# Reading the interface of a three-helix minibinder on an ADF-H domain

The target here was an ADF-H domain-containing protein from leotiomyceta, and the binder was a 63-residue minibinder made of three helices. Every structure and every binding effect described below was computed; none was measured in a lab.

Target sequence: MQDIIVAEPPPPSHNPSQSNHQHQDDKTKLDMASESRLYTFSTSTTEKLRKFRLSTSRAKDPQAPIKQDQIDKKTLEISQADDETYTKVQDIADELPEHAPRFVLLSYPLTLASGRLSVPYVMLYYLPVTTNAEMRMLYAGAKELMRNTAEVNKIIEITEAEDLDDIEEKLKGDA

Starting design: SEAEEEELRERLRRRLQRYFSEMPDEDFEEYLRELGLDPVSEEDREAYREELIERLMRFVAEN

Folding the sequences together gives this model.
């Protein structure tokens, strides 16, 4: 019972030793980029996410662009897991790793019961049941950041590639 | 070297401490529930925070 630390962990209480000012902007920027965020996105990854978001703009073509992103467990950088953008749900289902988690971004044209075309843009939070606890912790911690960075409003949690077989029911809400 | 590895570990510890300390309590409780943990007191919540930091530090350092 005495292993519980009651004293507050230090907030990063502005290291007073950062008072040395020359070139402080350059060094502080690098230090803060590496220390102030737990998860990071490179400029390239951010640009890829923006382009993917814009490519879900479906002028006349019922495209279903799909990509998968991952957390690098050594650096905690989030980036695209492969250099592929898929257009068929079966292709991403075949590529999902059996034992590693992924953030899957998906845009999927649906024809609603009213006859209107809907193109939901969602994140599939793919977390196989065999995922170890630490990877679960990493992905759970990044979930909201990834939602915000990719600008999706809906998260659908899945545990196996076969969950994609009923993706249309999941996209329509309560199936 | 051991000195470089210790420096990286301390940087990671500070990043994790900041990350969890800046998380609103409500969000942290949801995070714990997603992991299957159910804090019943503020003391439990702080103990989980420290445990999670140490587990993540070991995981990242070993892989």
């Amino acid at each position: 019972m005495q292993d519980i630390i009651v004293a507050e962990p230090p907030p990063p209480s502005h290291n007073p030793s950062q008072s040395n000012h020359q070139h402080q902007d350059d060094k502080t920027k690098l230090d803060m980029a590496s220390e102030s965020r737990l998860y990071t996105f490179s400029t390239s990854t951010t640009e890829k996410l923006r382009k993917f978001r814009l490519s879900t703009s479906r002028a006349k073509d019922p495209q279903a662009p799909i990509k998968q992103d991952q957390i690098d467990k050594k650096t905690l950088e989030i980036s695209q897991a492969d250099d592929e953008t898929y257009t068929k749900v079966q292709d991403i289902a075949d590529e999902l790793p059996e034992h590693a988690p992924r953030f899957v971004l998906l845009s999927y044209p649906l024809t609603l019961a009213s006859g209107r075309l809907s193109v939901p843009y969602v994140m599939l939070y793919y977390l196989p049941v065999t995922t170890n606890a630490e990877m679960r912790m990493l992905y759970a911690g990044a979930k909201e950041l990834m939602r915000n960075t990719a600008e999706v409003n809906k998260i659908i949690e899945i545990t196996e590639a076969e969950d994609l077989d009923d993706i249309e029911e999941k996209l329509k809400g309560d199936a | 070297s051991e000195a470089e590895e210790e420096e990286l570990r301390e940087r990671l510890r500070r990043r994790l401490q900041r990350y969890f300390s800046e998380m609103p309590d409500e969000d942290f409780e949801e995070y714990l529930r997603e992991l299957g943990l159910d804090p019943v007191s503020e003391e439990d919540r702080e103990a989980y925070r420290e445990e999670l930091i140490e587990r993540l530090m070991r995981f990242v350092a070993e892989n």

The starting design laid all three helices against the target. On helix 1, the binder's Arg15 hydrogen-bonded to the backbone of target Ser34, Arg37 and Leu38, while Leu16 and Tyr19 packed against target Leu38. On helix 2, Tyr31 hydrogen-bonded to the backbone of target Met137, and Glu34 formed a salt bridge with target Lys143 and a hydrogen bond to target Tyr125. On helix 3, Leu52, Leu56 and Phe59 covered a greasy stretch around target Met137 and Leu138, and Arg55 paired with target Glu134. The chain ended in a short loop beside target Lys73 and Lys74.

Each candidate below carried one or two swaps and was compared with the reference, meaning the best design up to that point.

## The C-terminal loop and the outer face of helix 1

The first candidate carried p.Glu62Ser, in the loop after helix 3. Glu62 had no steady contact with the target. Predicted call: strongly enhances binding, so this design became the reference. The contacts don't explain the gain. Ser62 made no steady contact either, and Tyr19 of the binder even lost its packing on target Gly141.

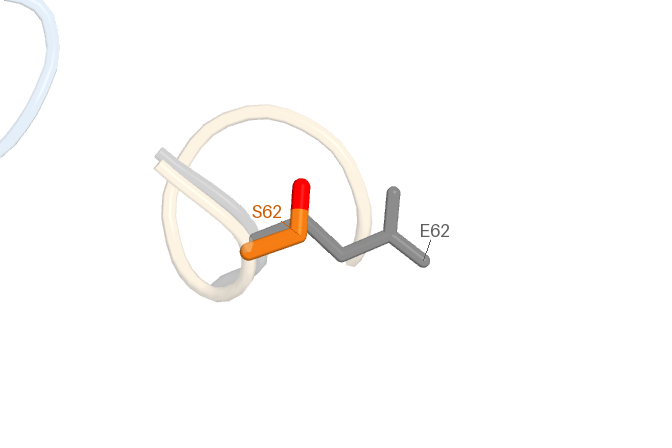
Close-up of p.Glu62Ser, with the old side chain in gray and the new one in orange; no target residue (these would be blue) is close enough to be drawn. In every panel, a dashed line is a polar contact in that particular model; the text goes by what most predictions agree on, which may be fewer bonds.

Next was p.Arg18Ala, on helix 1. In the reference, Arg18 only grazed target Glu35. As long as this swap was included, the binder was predicted to underperform the reference, which stayed as it was. Ala18 reached nothing on the target. Losing a positive charge near an acidic residue may have contributed, though the contact given up was a thin one.

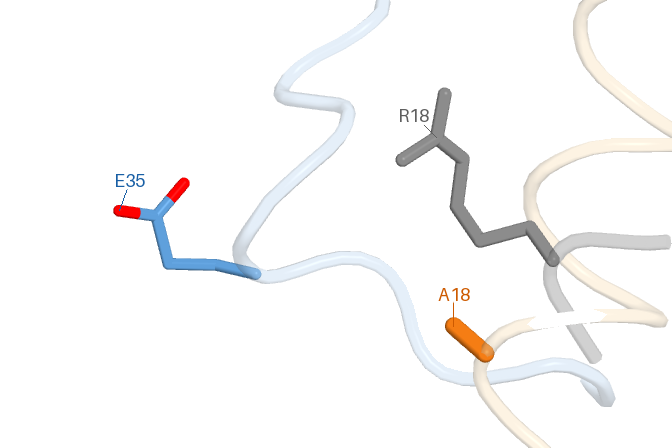
Close-up of p.Arg18Ala, with target Glu35 drawn.

## The greasy face of helix 3

The following candidate carried p.Leu56Met. Leu56 sat on helix 3, packed against target Met137 and Leu138. In this binder, the swap was predicted to reduce binding by a wide margin, and the reference was kept. Met56 still touched the same two target residues, but the binder's Phe59 lost its packing on Leu138, while Arg18 gained contact with Ser36. Methionine is longer and more flexible than leucine, so it may have filled this spot less neatly.

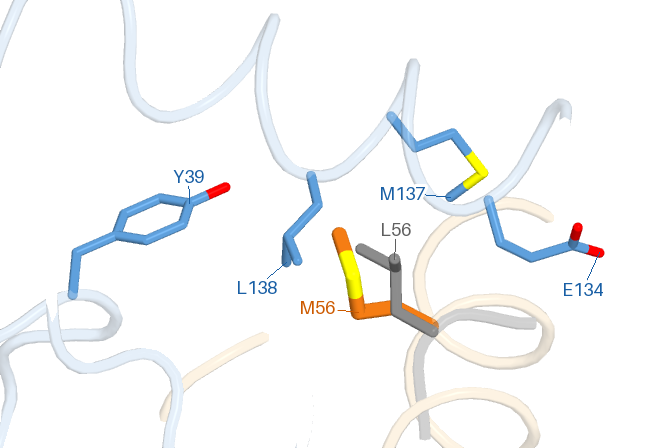
Close-up of p.Leu56Met, with target Tyr39, Glu134, Met137 and Leu138 drawn.

## Helices 1 and 2 around target Leu38 and Gly141

This candidate paired p.Arg15Ala with p.Tyr31Trp. Arg15 hydrogen-bonded to the backbone of target Leu38 and packed on that residue; Tyr31 hydrogen-bonded to the backbone of Met137 and packed on Ala140 and Gly141. With both swaps made, the binder was predicted to bind the target much worse, so neither was carried forward. Ala15 hardly met Leu38. Trp31 packed on Met137, Ala140 and Gly141 but lost the hydrogen bond, and the binder's Glu34 lost its contacts with Tyr125, Ala140 and Lys143. Two polar anchors went at once, a likely cost that can't be divided between the swaps.

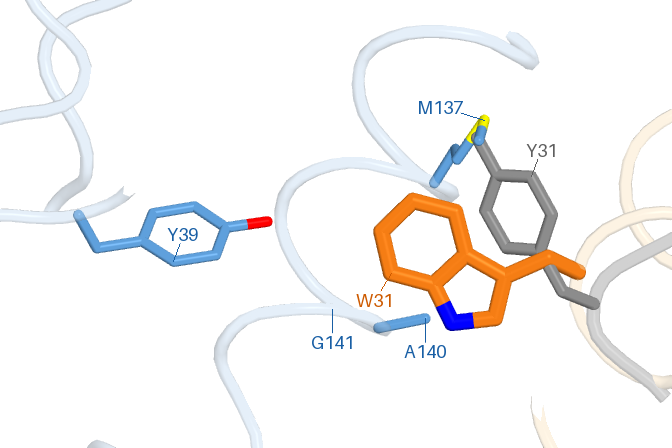
Close-up of p.Tyr31Trp, the old binder laid onto the new pose, with target Tyr39, Met137, Ala140 and Gly141 drawn.

Then came p.Leu12Glu with p.Phe59Lys. Leu12, on helix 1, made slight contact with target Leu76. Phe59, on helix 3, packed across target Lys73, Glu134, Met135 and Leu138. When the pair was introduced into the reference, predicted binding was greatly weakened, and the reference stood. The model no longer settled on a trustworthy placement, so there are no new contacts to read. Both swaps put a charge where a greasy side chain had been, which probably hurt, but the two effects can't be separated.

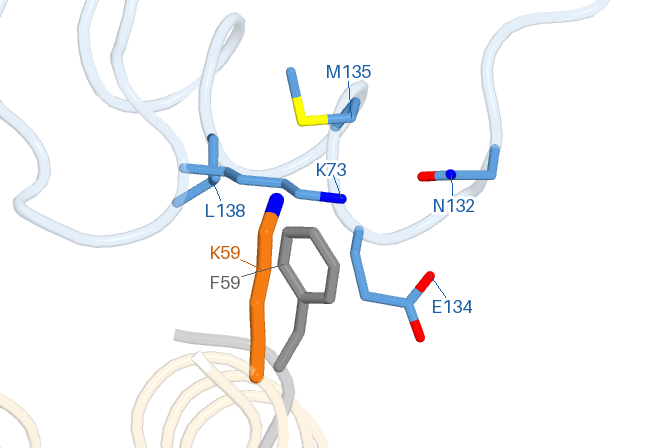
Close-up of p.Phe59Lys, with target Lys73, Asn132, Glu134, Met135 and Leu138 drawn.

The next one tested p.Tyr19Arg, on helix 1. Tyr19 packed on target Leu38 and Tyr39 and hydrogen-bonded to the backbone of Gly141. Predicted call: reduces binding, and the swap was dropped. Arg19 kept the hydrogen bond and the Leu38 contact but lost Tyr39, and the whole pose moved. The likeliest reason is the missing aromatic ring, since the polar contact survived.

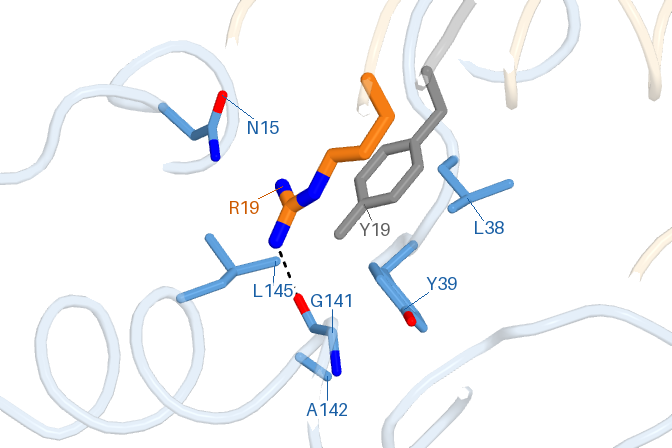
Close-up of p.Tyr19Arg, with target Asn15, Leu38, Tyr39, Gly141, Ala142 and Leu145 drawn.

Another candidate combined p.Arg15Met and p.Tyr19Leu, two helix 1 positions already described: Arg15 on target Leu38, Tyr19 on Leu38, Tyr39 and the Gly141 backbone. As long as both were included, the binder was predicted to fall far short of the reference, which remained in place. Again the model gave no placement it could stand behind. Neither new side chain can make the hydrogen bonds that the old ones made, a plausible shared cause, with no way to say which swap mattered more.

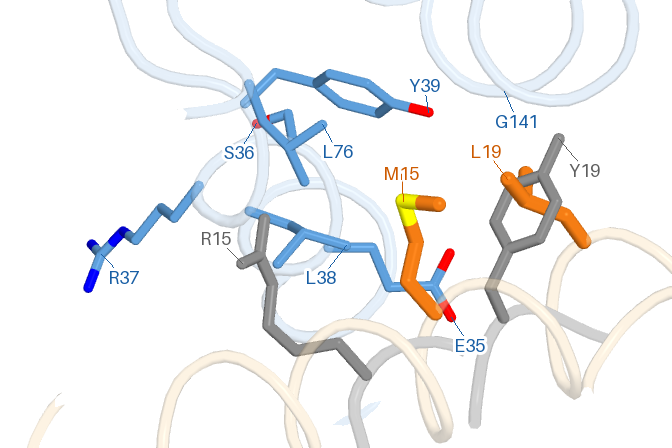
Close-up of p.Arg15Met and p.Tyr19Leu, with target Glu35, Ser36, Arg37, Leu38, Tyr39, Leu76 and Gly141 drawn.

p.Arg15Leu then came up by itself, again replacing the side chain that held the backbone of target Leu38. In this binder, it was predicted to reduce binding heavily, and the reference didn't change. Leu15 packed on Ser36 instead, and the pose moved. Tyr19 picked up Gly141, but Glu34 lost its contacts with Tyr125 and Ala140. Leucine can't replace arginine's hydrogen bond, which is probably a good part of the loss.

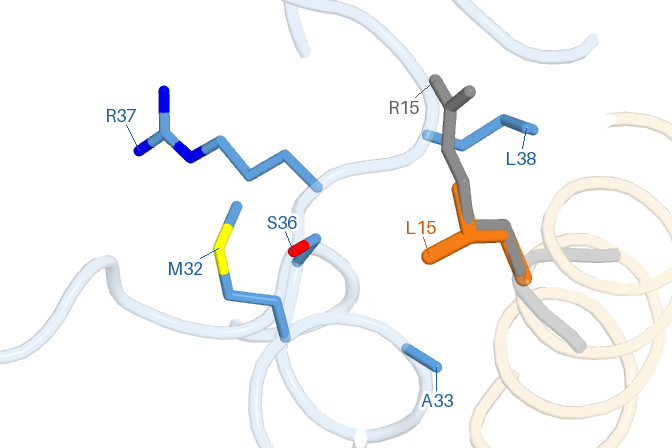
Close-up of p.Arg15Leu, the old binder laid onto the new pose, with target Met32, Ala33, Ser36, Arg37 and Leu38 drawn.

## Position 55 and its surroundings

Back on helix 3, the swap was p.Arg55Gln. Arg55 formed a salt bridge with target Glu134 and packed on Met137. With this swap made, the binder was predicted to bind the target better, and it became the new reference. Gln55 hydrogen-bonded to Glu134 and to the backbone of Ile4, and packed on Asp3, Ile4, Glu134 and Met137. The pose moved too: Leu12, Leu35 and Glu51 gained contacts, while Tyr19 lost Tyr39 and Glu34 lost Tyr125 and Ala140. Glutamine is neutral but still polar, so it could keep a link to Glu134 without the charge.

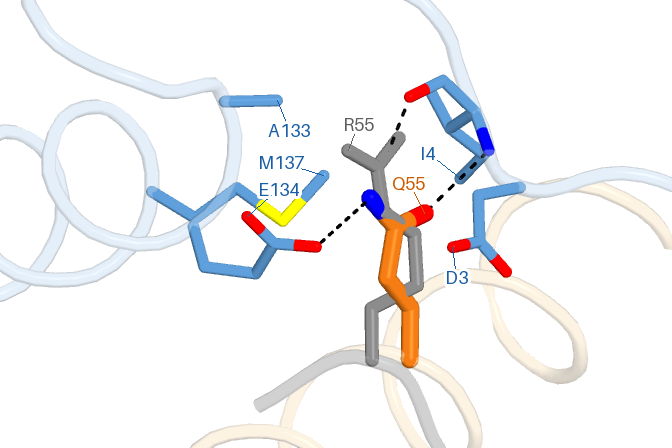
Close-up of p.Arg55Gln, the old binder laid onto the new pose, with target Asp3, Ile4, Ala133, Glu134 and Met137 drawn.

p.Leu16Phe followed, on helix 1, where Leu16 packed on target Leu38. When it was introduced into the reference, predicted binding was left essentially unchanged, so the reference stayed. Phe16 spread over Leu38, Leu76 and Leu138, and Glu34 regained Tyr125 and Ala140. In exchange, Leu35, Glu51 and Gln55 gave up contacts near the target's N-terminus. Gains and losses may simply have offset each other.

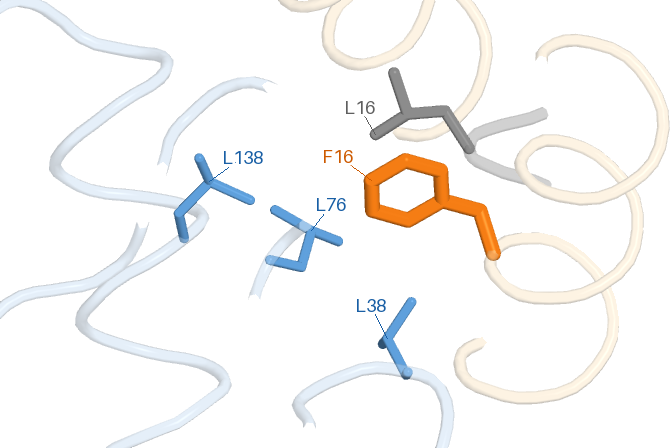
Close-up of p.Leu16Phe, with target Leu38, Leu76 and Leu138 drawn.

## Position 19 again, and the helix 3 contacts

This candidate joined p.Tyr19Phe to p.Ala61Phe. In the current reference, Tyr19 packed on target Leu38 and hydrogen-bonded to the Gly141 backbone; Ala61, near the end of helix 3, had no steady contact. Predicted call: enhances binding, and both swaps went into the new reference. Phe19 lost the hydrogen bond but packed on Leu38, Tyr39 and Gly141, and Glu34 again reached Tyr125 and Ala140. Phe61 touched nothing steadily. Keeping an aromatic ring at 19 fits the result, but the swaps were never tested apart.

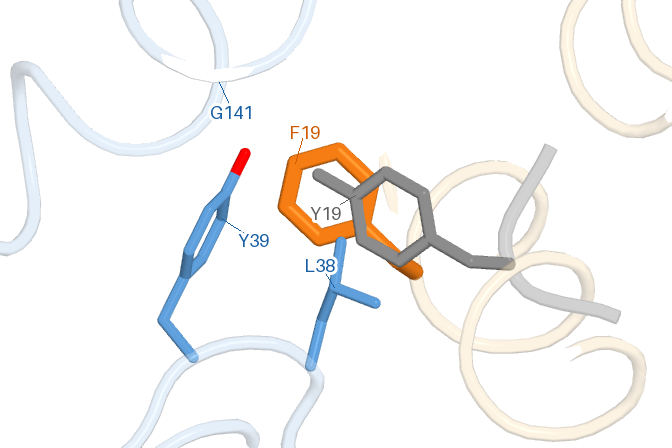
Close-up of p.Tyr19Phe, with target Leu38, Tyr39 and Gly141 drawn.

Next, p.Arg18His and p.Gln55Lys went in together. Arg18 now hydrogen-bonded to and packed on target Ser36, while Gln55 hydrogen-bonded to Glu134 and packed on Glu134 and Met137. As long as both were included, the binder was predicted to trail the reference by a long way, so the reference held. His18 had only a faint contact with Ser36. Lys55 kept Met137 but lost Glu134, and Glu34 lost Tyr125. The lost polar contacts are the likely problem, though the blame can't be assigned to either swap.

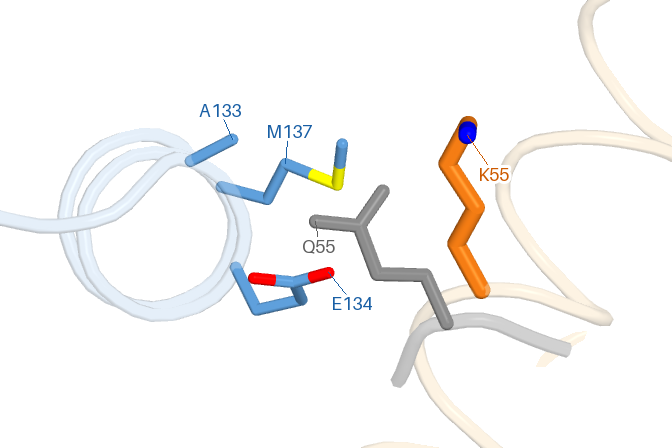
Close-up of p.Gln55Lys, with target Ala133, Glu134 and Met137 drawn.

p.Asp44Thr sat at a helix 3 position with no steady target contact. In this binder, it was predicted not to alter binding, and the reference was left alone. Thr44 made no steady contact either. Although the pose moved somewhat, a position facing away from the target would be expected to matter little.

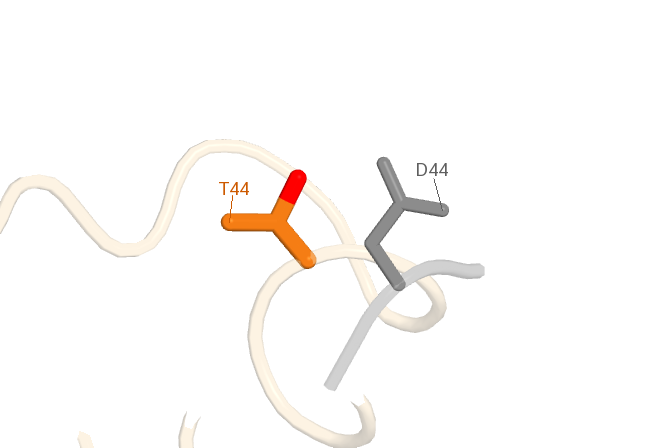
Close-up of p.Asp44Thr; no target residue is close enough to be drawn.

Position 56 returned with p.Leu56Ser. Leu56 now packed on target Glu134, Met137 and Leu138. With the swap made, the binder was predicted to bind the target much worse, and the reference was retained. Ser56 kept only a trace of contact with Met137, the pose moved, and Tyr31 and Glu34 each lost a contact. Serine is small and polar, so it probably left greasy surface uncovered.

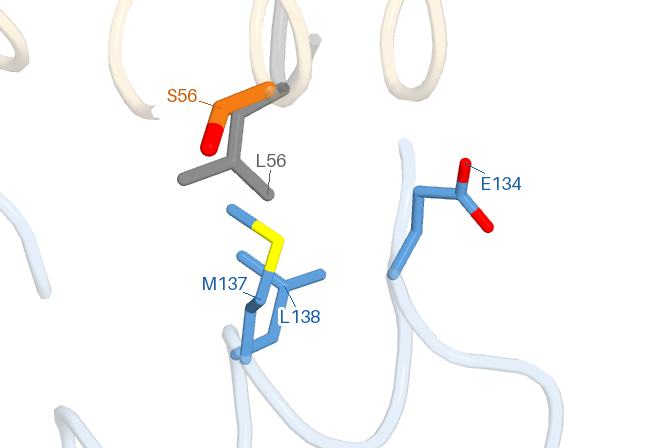
Close-up of p.Leu56Ser, with target Glu134, Met137 and Leu138 drawn.

## Helix 2, the outward positions and Phe59

The next pair was p.Glu34Met and p.Phe59Arg. Glu34 held target Lys143 by a salt bridge and Tyr125 by a hydrogen bond, despite sitting near the like-charged Glu157. Phe59 packed on Lys73, Glu134, Met135 and Leu138, and its backbone hydrogen-bonded to Lys73. When both were introduced into the reference, predicted binding was severely weakened, and neither was kept. The model had no reliable placement to offer. One swap removed a useful charge and the other put a charge in a greasy spot; either or both could be responsible.

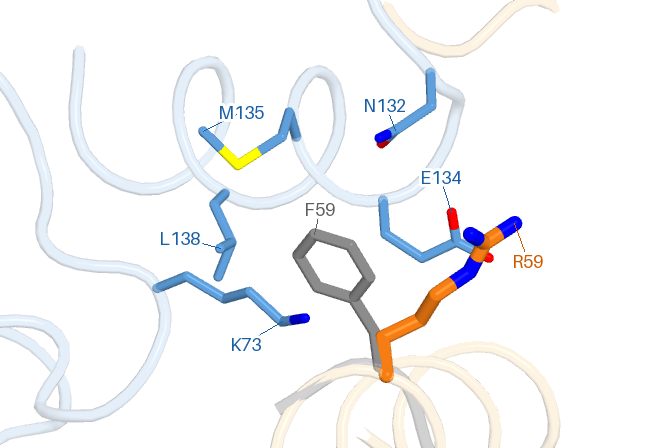
Close-up of p.Phe59Arg, the variant laid onto the earlier design's pose, with target Lys73, Asn132, Glu134, Met135 and Leu138 drawn.

p.Arg11Tyr and p.Glu22Asp came as a helix 1 pair, neither old residue touching the target steadily. Predicted call: does nothing to binding, so the reference carried on. The new side chains made no steady contact, and the pose moved without any clear consequence. That is unsurprising for two positions outside the interface.

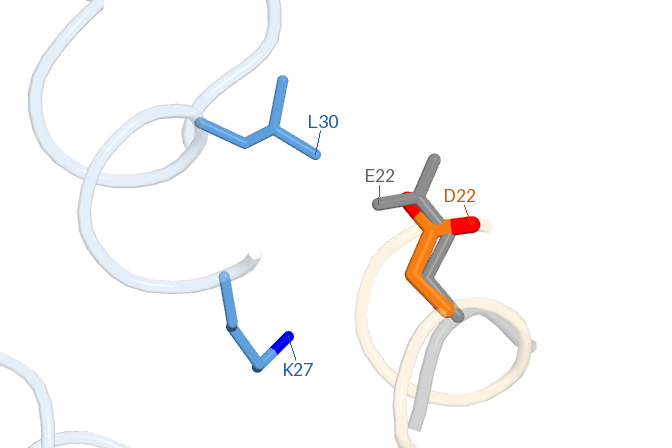
Close-up of p.Glu22Asp, the old binder laid onto the new pose, with target Lys27 and Leu30 drawn.

p.Arg18Ala then reappeared, this time in a reference where Arg18 hydrogen-bonded to and packed on target Ser36. With it included, the binder was predicted to track the reference closely, and the reference was unchanged. Ala18 lost both contacts and the pose moved. The same swap had been predicted to hurt in the earlier background, so the value of Arg18 seems to depend on the rest of the design; the contacts don't say why.

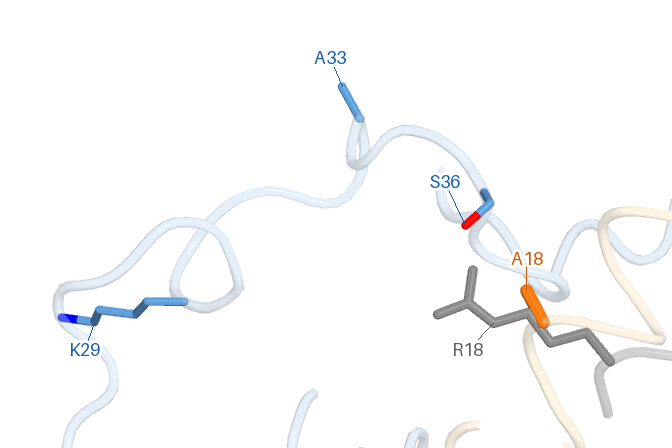
Close-up of p.Arg18Ala in the later reference, with target Lys29, Ala33 and Ser36 drawn.

Another candidate combined p.Tyr31Phe with p.Phe59Gln. Tyr31 hydrogen-bonded to the backbone of target Met137 and packed on Met137, Ala140 and Gly141; Phe59 had the contacts just described. In this binder, the pair was predicted to reduce binding drastically, and the reference stood. No dependable placement came out. Phe31 can't make the tyrosine's hydrogen bond, and Gln59 is polar where a ring had packed, so both are suspects.

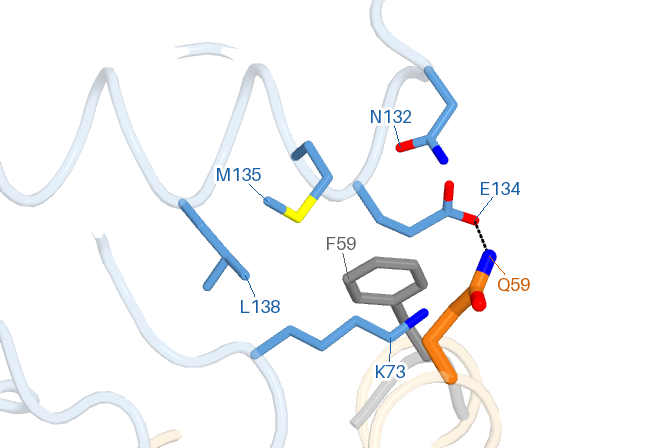
Close-up of p.Phe59Gln, with target Lys73, Asn132, Glu134, Met135 and Leu138 drawn.

## The best design, and what this target wants

The best design overall carried p.Glu62Ser, p.Arg55Gln, p.Tyr19Phe and p.Ala61Phe, and was predicted to bind far better than the starting design. In its final modelled pose, Ser62 hydrogen-bonded to target Lys73, a contact that wasn't there when the swap first appeared.

Final design: SEAEEEELRERLRRRLQRFFSEMPDEDFEEYLRELGLDPVSEEDREAYREELIEQLMRFVFSN

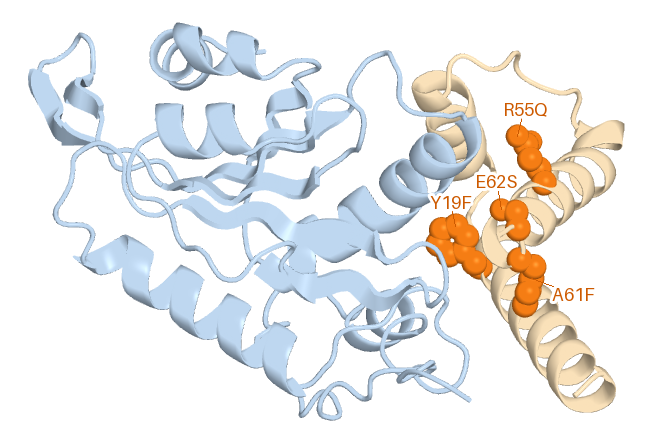
The whole final complex, target in pale blue and binder in pale orange, with the side chains that differ from the start shown as orange spheres.

The predictions favored a greasy helix 3 face against target Met137 and Leu138. Leucine at 56 had the clearest support, since methionine and serine each did much worse alone. Phe59 looked just as important, but lysine, arginine and glutamine were only tried there alongside other swaps.

Near target Leu38, the predictions favored arginine at 15, where leucine alone was costly. Position 19 suited an aromatic side chain: arginine was worse, and phenylalanine did well as half of a pair. On helix 2, Tyr31 and Glu34 appeared worth keeping for their polar contacts with Met137, Tyr125 and Lys143, though neither was tested alone.

Opposite target Glu134, neutral, polar glutamine at 55 was preferred to arginine; lysine did badly, but only together with a change at 18. Position 16 accepted leucine or phenylalanine, and position 18 was sensitive to background. Positions 11, 22 and 44 had little predicted influence with the swaps tried. Position 62 mattered a great deal for reasons the contacts never made clear, so a residue that touches nothing isn't automatically safe to ignore.

The main things to avoid, on these predictions, are polar or charged replacements on the greasy helix 3 face and the loss of Arg15's hold on the target backbone.